# Side-chain preferences of a nanobody designed against a TetR-family regulator

A tryptophan on a helix marks the site studied here, flanked by acidic and hydrophobic side chains. The target is a TetR-family transcriptional regulator from Actinomycetes, and the binder is a nanobody. Every structure and binding outcome below comes from computation, not experiment.

Target sequence: MQSESRPIGRKRNPIIEEARRRQIIDAAIETVASIGYAQASLSRIAQHAQISKSVISYHFAGKDELLEQVVKQIYDDTWAFIEARLETETTAAGRLRAYIQSNLDYLRSHRSRVLAVGDIVGSHRAADGTPRFATTTDESVITLLTDILRQGLDDGEFRDFDPQVVAVTVGQALIGALSRWAVDPTVDLTAYAIELITLFDRATRK

Starting nanobody: DVQLQESGGGLVQAGGSLRLSCAASGSTLRFIFQGWWRQAPGKEREFVARITSGGSTYLADSVKGRFTISIDSAENTLALQMNRLKPEDTAVYYCFADNFFEYWGQGTQVTVSS

Predicted complex (target, then binder):
Amino acid sequence: MQSESRPIGRKRNPIIEEARRRQIIDAAIETVASIGYAQASLSRIAQHAQISKSVISYHFAGKDELLEQVVKQIYDDTWAFIEARLETETTAAGRLRAYIQSNLDYLRSHRSRVLAVGDIVGSHRAADGTPRFATTTDESVITLLTDILRQGLDDGEFRDFDPQVVAVTVGQALIGALSRWAVDPTVDLTAYAIELITLFDRATRK
Amino acid sequence: DVQLQESGGGLVQAGGSLRLSCAASGSTLRFIFQGWWRQAPGKEREFVARITSGGSTYLADSVKGRFTISIDSAENTLALQMNRLKPEDTAVYYCFADNFFEYWGQGTQVTVSS
């Protein structure tokens, strides 16, 4: 007799909840990539995802939290993409080439994510007017590349040089490729990667 | 989701030692670097130490020779060994980790009495 008194609804299912959050994040990425950060309101994101604004509010406290989760998701995915390729290399020179190659491969295959994160990071301000997401990516890139280069110096793979100066230079060269490609998407990123790899291989070899 | 949890803080007399630990949960991704920042009352958060995935370490000048940062491979935890503690080391110590996105712990209080 008592089975009919069961709740009419289901308890929250973590798998379904996470899938819905990912749907909303993906919709935010596509919205920002297509109409820009300034125009990507919660209402516009909801329209893109074909869901109500209240569904978004259920999962996220507001636009700021949603955009933080978008940036976090893209950075986690970018790092996973790069790390997987670094892990296959046994030399510092190999890791340097893999870093350059994987960066440009990611741009080529993830345009909406790259454009969205660039716009959000460059545009989003805290209440006091300062950039909310500024500078952490630069420190991460410089730290990673310096570590690769220092290991190659310690192992005798490279000629003598200042690993931090070269790390900054590699990072800026990759930003340069991104900047050119963002303005002109016909830039051949495959050829660009070959040129950068050749350049830095010659710059670092004995 | 990545979550960082500090432990090992407390009250210690000047000249004493403490060991802080930081555990990461919610992801199997390796971090590009991990480390410690601290914030004394009324002051800005300041860098203490970091360690890269390749094992390179960097410490702030104010703690060089007294603090050691390491990753405990058996525990897979970040540690900060703090020796010869001074009253000016009194602060909330924050674990951080970075894989292009910065993750921060909730902080653990370290109080060094004179």

Numbering runs sequentially along each chain, not by an antibody scheme. Replaced residues always belong to the nanobody, and the partners they contact to the target. Each variant is built from, and compared with, the best design so far.

## 1. Ile32Pro and Phe101Tyr

Ile32 in CDR1 rests on the target's Trp79 and Leu144, and Phe101 in CDR3 on Val71, Lys72 and Tyr75. Placed in the starting design, Ile32Pro and Phe101Tyr shift predicted binding very unfavorably. No reliable pose emerges. Proline may distort the loop, or the added hydroxyl may fit poorly, but their effects cannot be separated.

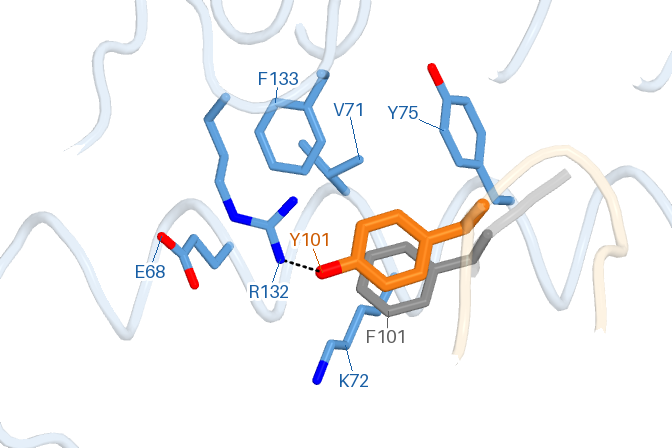
Phe101Tyr near the target's Val71, Lys72 and Tyr75, with the old side chain gray, the new one orange and target residues blue. Throughout, dashed lines are the polar contacts of just the one model drawn; some don't hold up in repeat predictions, and the text doesn't count them.

## 2. Tyr103Ser

Tyr103 in CDR3 lies against the target's Lys72 and hydrogen-bonds to Asp76. The bottom line on Tyr103Ser is much poorer predicted binding. The complex cannot be placed with confidence. Serine keeps a hydroxyl but probably lacks the reach and packing surface of the ring.

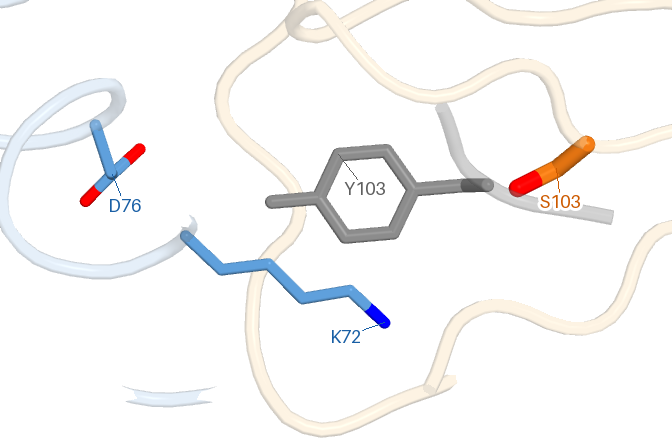
Tyr103Ser with the target's Lys72 and Asp76.

## 3. Phe100Leu

Phe100 in CDR3 nestles among the target's Tyr75, Thr78, Trp79, Ile82, Ser140 and Val141. Swapped in, Phe100Leu impairs modelled binding and leaves the pose uncertain. Hydrophobicity alone seems insufficient here, where a broad, flat ring can cover more surface than leucine.

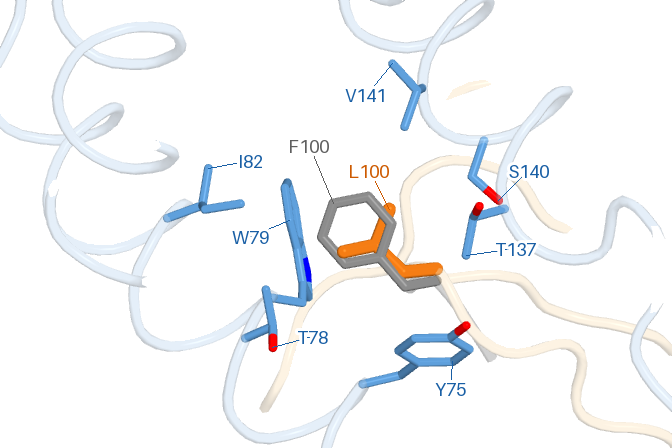
Phe100Leu among the target's Tyr75, Trp79 and Val141.

## 4. Ser56Arg and Phe100Leu

Ser56 in CDR2 hydrogen-bonds to the target's Asp147, while Phe100 sits beside Tyr75 and Trp79. Together, Ser56Arg and Phe100Leu are predicted to weaken binding. The pose shifts, and Leu100 touches only Tyr75 and Thr137. Arg56 hydrogen-bonds to Gln151 but approaches the like charge of Arg95. Since Phe100Leu is unfavorable alone, the arginine's contribution is unclear.

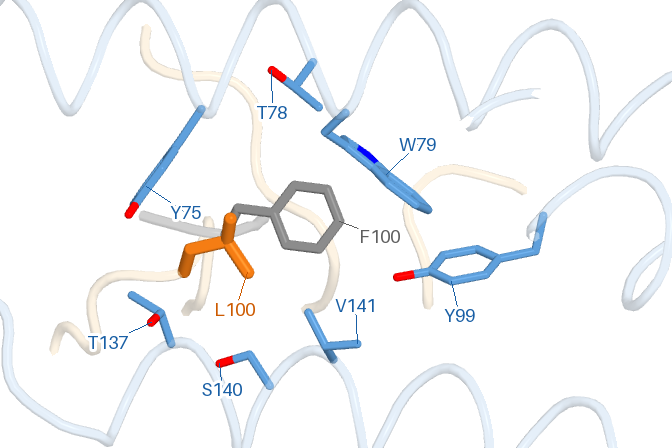
Phe100Leu with the target's Tyr75, Trp79 and Thr137.

## 5. Arg30Lys, Ser53Ala and Gly54Leu

Arg30 in CDR1 forms salt bridges with the target's Glu83 and Glu87 and a backbone hydrogen bond to Trp79. In CDR2, Ser53 has no stable partner and Gly54 grazes Asp147. With Arg30Lys, Ser53Ala and Gly54Leu, interaction with the target is expected to be favored, and all three carry forward.

Lys30 keeps the Glu83 bridge, Ala53 brushes Trp79 and Glu83, and Leu54 settles against Leu86, Arg95 and Ile148. Covering this largely nonpolar patch plausibly helps, although no single replacement can be credited.

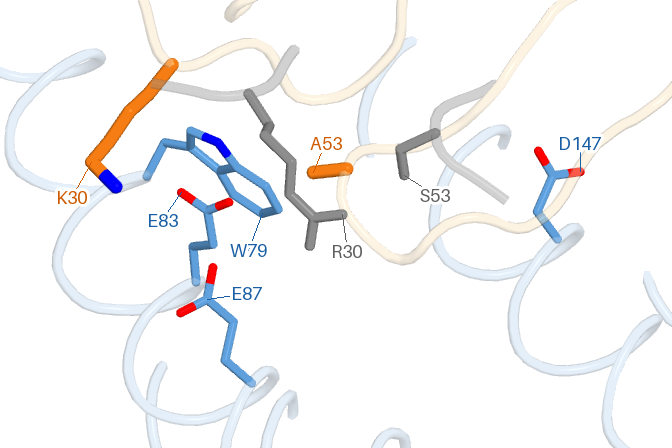
Arg30Lys and Ser53Ala with the target's Trp79, Glu83 and Glu87.

## 6. Thr28His and Leu54Thr

Thr28 in CDR1 just reaches the target's Asp76, and Leu54 covers Leu86, Arg95 and Ile148. Placed in the best design so far, Thr28His and Leu54Thr leave predicted binding about where it was, and neither is kept. His28 gains a hydrogen bond to Asp76, while Thr54 loses Ile148. The gain may offset the loss, or both may matter little.

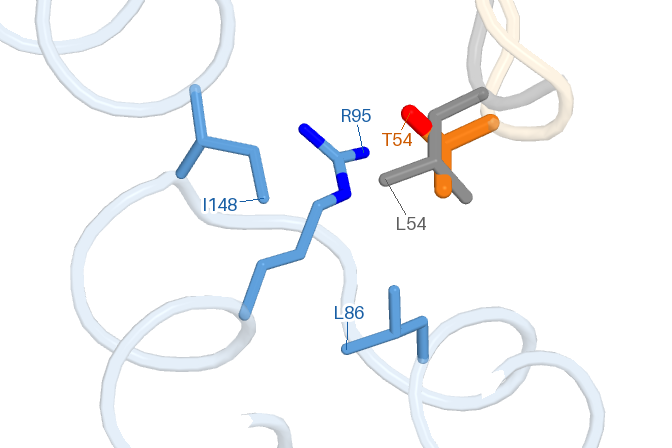
Leu54Thr with the target's Leu86, Arg95 and Ile148.

## 7. Lys30Arg, Ala53Ser and Tyr103Lys

Lys30 pairs with the target's Glu83, Ala53 skims Trp79 and Glu83, and Tyr103 now only grazes Lys72. The net result of Lys30Arg, Ala53Ser and Tyr103Lys is much poorer computed binding, with no dependable pose. The first two restore starting residues, so suspicion falls on Lys103, which removes a ring and may bring positive charge near Lys72.

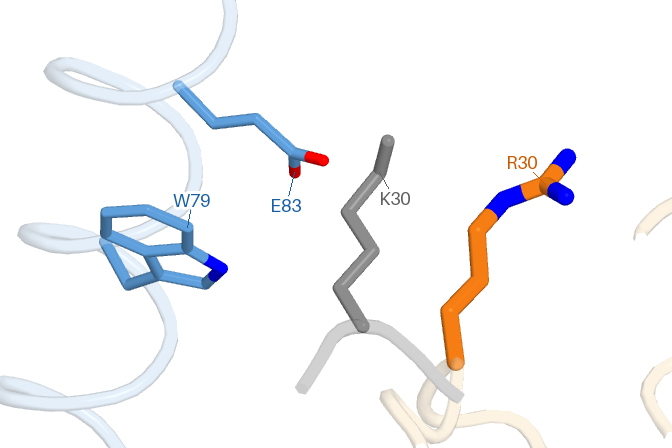
Lys30Arg laid onto the earlier design's pose, with the target's Trp79 and Glu83.

## 8. Ile32Tyr, Phe33Thr and Phe100Ser

Ile32 contacts the target's Trp79 and Leu144, its CDR1 neighbor Phe33 contacts Thr143, and Phe100 meets Tyr75, Thr137 and Ser140. Introducing Ile32Tyr, Phe33Thr and Phe100Ser severely impairs modelled binding. No credible pose remains. Losing the ring at position 100 is one likely cause, though either CDR1 replacement could contribute.

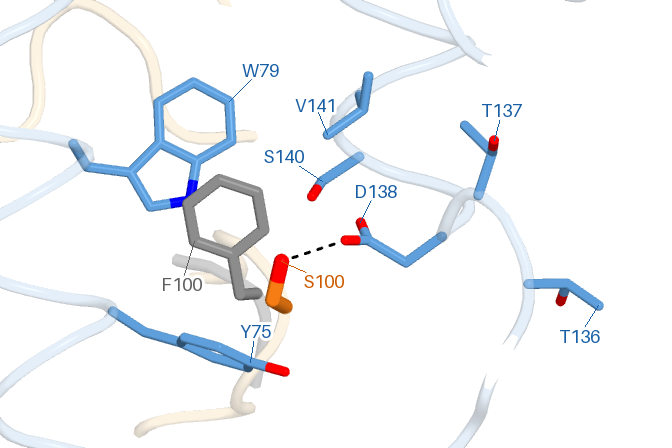
Phe100Ser with the target's Tyr75, Trp79 and Ser140.

## 9. Ser27Gln and Asp98Tyr

Ser27 in CDR1 lightly touches the target's Lys72, and Asp98 in CDR3 hydrogen-bonds to Ser140. Ser27Gln with Asp98Tyr is predicted to weaken binding greatly. Gln27 finds no lasting partner, while Tyr98 leans on Ser140 and the nanobody's Phe100 loses that contact. Crowding within CDR3 is possible, but these modest changes do not explain so large a drop.

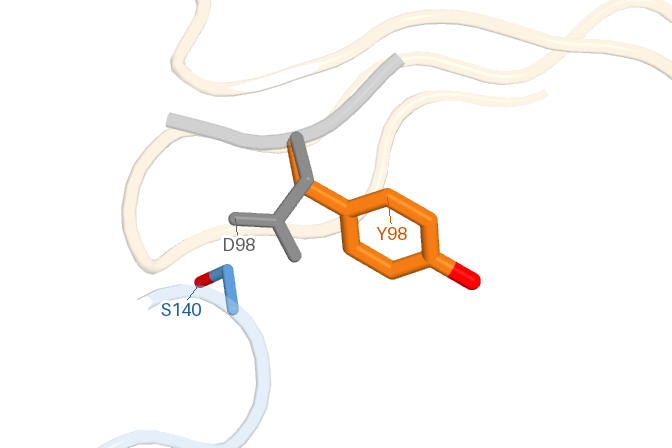
Asp98Tyr with the target's Ser140.

## 10. Thr28Asp and Lys30Arg

Thr28 sits at the edge of the target's Asp76, and Lys30 bridges to Glu83. Under Thr28Asp and Lys30Arg, interaction is expected to be strongly disfavored. The pose is unresolved. A new carboxylate beside the target's Asp76 and Asp77 could be repelled, although a cost from Arg30 cannot be excluded.

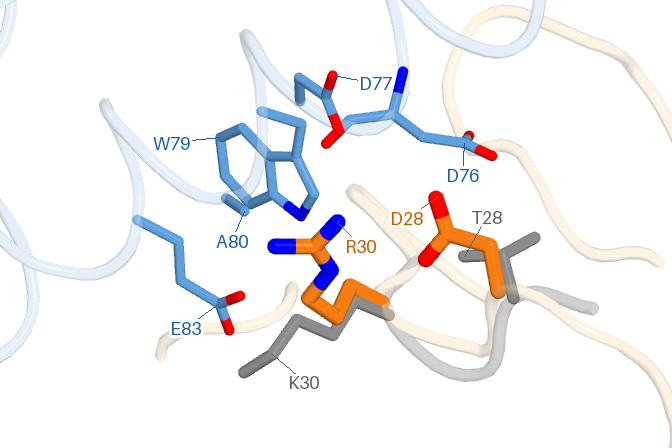
Lys30Arg and Thr28Asp laid onto the earlier design's pose, with the target's Asp76, Asp77 and Glu83.

## 11. Lys30Tyr

Lys30 reaches the target through its salt bridge with Glu83. On its own, Lys30Tyr shifts predicted binding very unfavorably, and no trustworthy pose results. The charge is lost, but the long, rigid side chain may also be hard to accommodate against the helix.

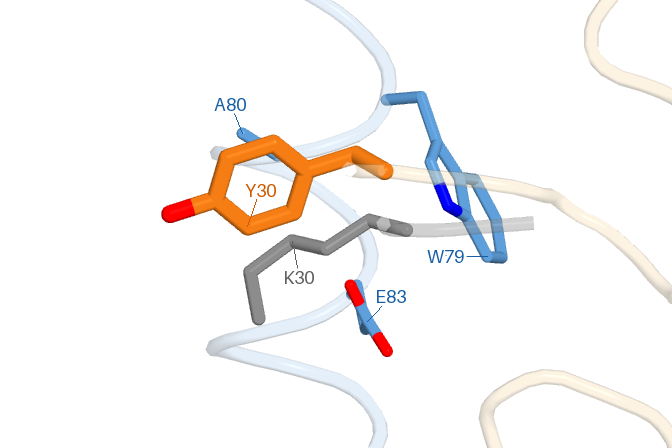
Lys30Tyr with the target's Trp79, Ala80 and Glu83.

## 12. Phe33Val

Phe33 rests on the target's Thr143. The bottom line on Phe33Val is improved predicted binding, and valine is retained. Val33 touches both Ser140 and Thr143. The nanobody's Ile32 also reaches Ser140, and Lys30 gains bonds to Trp79 and Glu87, although Asp98 loses its hydrogen bond to Ser140. The smaller side chain may let CDR1 seat more closely.

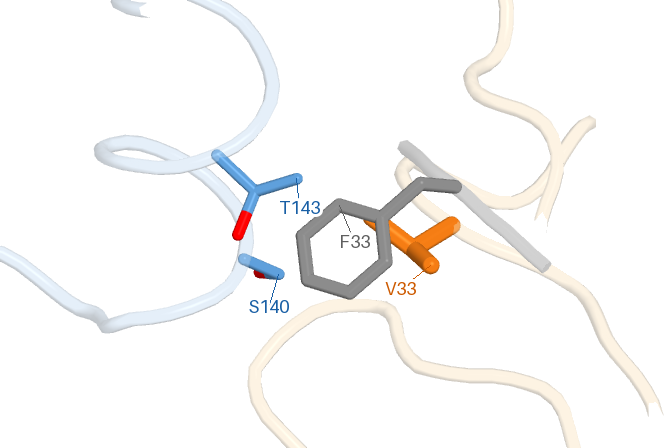
Phe33Val with the target's Ser140 and Thr143.

## 13. Phe100Trp

Phe100 now lies against the target's Tyr75, Asp138 and Val141. Swapped into the best design so far, Phe100Trp does not appreciably alter modelled binding, so phenylalanine stays. Tryptophan meets the same three partners. Alongside the leucine and serine variants, this suggests a preference for an aromatic ring, with no reward for enlarging it.

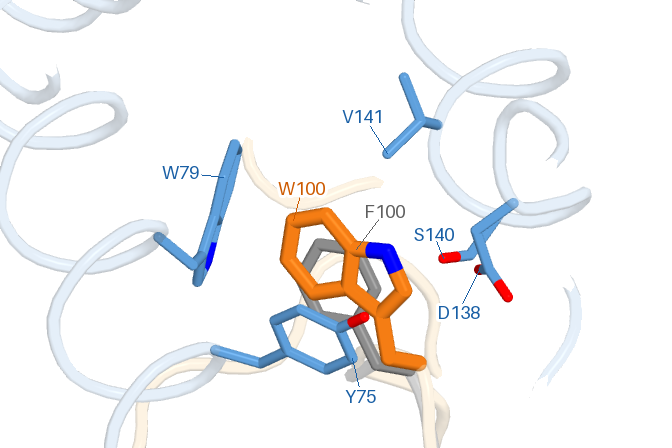
Phe100Trp with the target's Tyr75, Asp138 and Val141.

## 14. Ala53Ser and Ser56Leu

Ala53 touches the target's Trp79, and Ser56 lies against Asp147 and hydrogen-bonds to it. Ala53Ser with Ser56Leu is predicted to strengthen binding, and both carry forward. Ser53 hydrogen-bonds to Glu83, while Leu56 trades its predecessor's hydrogen bond for packing across Asp147, Ile148 and Gln151. Either could help, with leucine extending the nonpolar contact of the nanobody's Leu54.

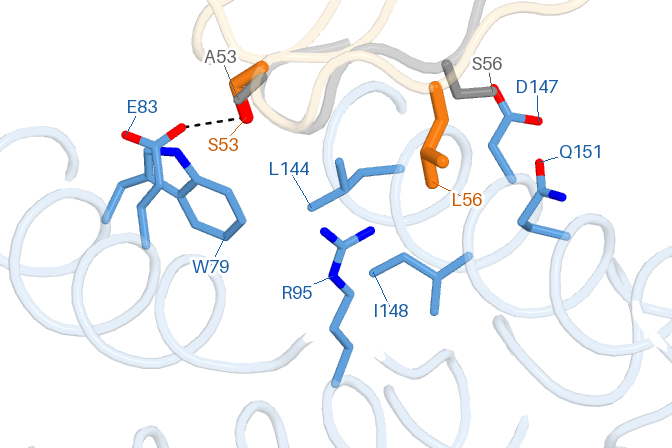
Ser56Leu and Ala53Ser with the target's Glu83, Asp147, Ile148 and Gln151.

## 15. Lys30His

Lys30 again has a single salt bridge, to the target's Glu83. Under Lys30His, interaction is expected to be essentially unaffected, and lysine stays. His30 makes no persistent contact, so the bridge appears dispensable in this design. Tyrosine's earlier penalty may therefore reflect its size, or a design that lacked Ser53's bond to Glu83.

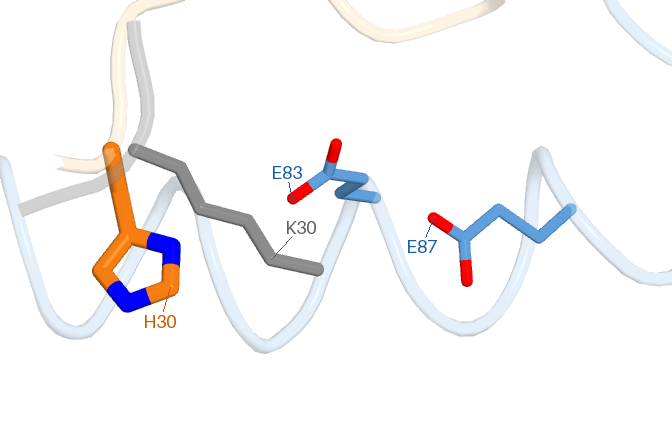
Lys30His with the target's Glu83 and Glu87.

## 16. Leu54Arg

Leu54 is surrounded by the target's Leu86, Glu87, Arg95, Leu144 and Ile148. Placed in the best design so far, Leu54Arg shifts predicted binding very unfavorably. Arg54 lies against Asp147 and the like-charged Arg95, the pose moves, and the nanobody's Arg50 loses its salt bridge with Asp147. Repulsion and lost nonpolar packing probably combine, consistent with the earlier tolerance of uncharged threonine.

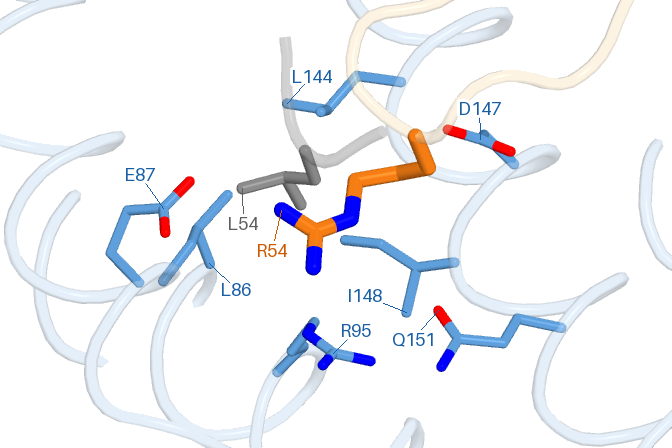
Leu54Arg with the target's Leu86, Arg95, Leu144 and Ile148.

## 17. Thr52Tyr

Thr52 in CDR2 sits against the target's Leu144 and Asp147. The result of Thr52Tyr is poorer computed binding. Tyr52 keeps both partners and adds hydrogen bonds to Asp147 and the backbone of Thr143. However, the nanobody's Ile32 loses Leu144, and Val33 loses Ser140 and Thr143. The ring appears to gain its contacts by displacing CDR1.

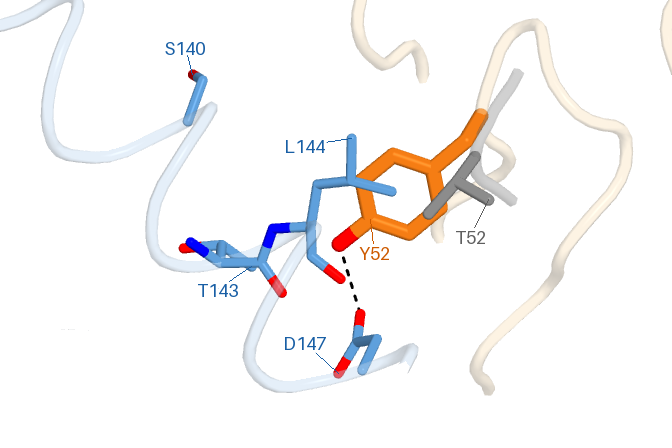
Thr52Tyr with the target's Thr143, Leu144 and Asp147.

## What the target asks of a binder

The best design overall is variant 14, which has a confidently modelled interface and is predicted to bind far better than the start. It carries Arg30Lys, Phe33Val, Gly54Leu and Ser56Leu, with position 53 restored to serine.

Final nanobody: DVQLQESGGGLVQAGGSLRLSCAASGSTLKFIVQGWWRQAPGKEREFVARITSLGLTYLADSVKGRFTISIDSAENTLALQMNRLKPEDTAVYYCFADNFFEYWGQGTQVTVSS

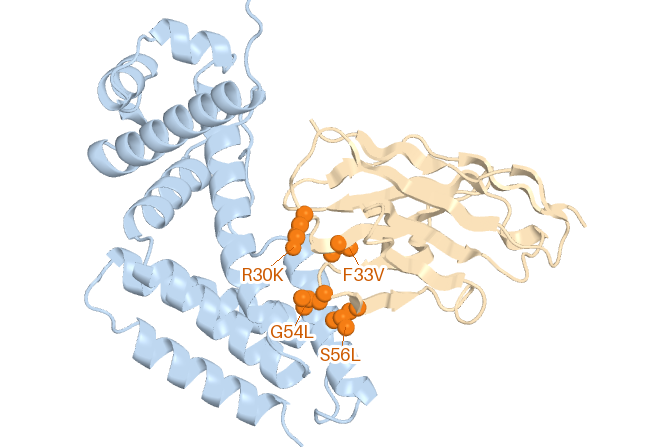
The final complex, with the target pale blue, the nanobody pale orange and side chains that differ from the start as orange spheres.

In CDR3, the predictions favor an aromatic ring at position 100, against the target's Tyr75, Trp79 and Val141, and retention of Phe101 and Tyr103 beside Lys72. In CDR1, they favor compact hydrophobic side chains: Ile32 against Trp79 and Leu144, and Val33 against Ser140 and Thr143. Position 30 accepts lysine or histidine.

In CDR2, the favored design places leucines at positions 54 and 56 over the target's patch around Ile148. Polar contacts border this packing, with the nanobody's Ser53 bonding to Glu83 and its Arg50 to Asp147.

The predictions argue against positive charge near the target's Arg95, tyrosine at nanobody positions 30 and 52, and loss of the rings at 100 or 103. Less certainly, because they are tested only in combination, they discourage aspartate at 28, proline or tyrosine at 32, and tyrosine at 98. A new contact seems worthwhile only when it preserves the packing of its neighbors.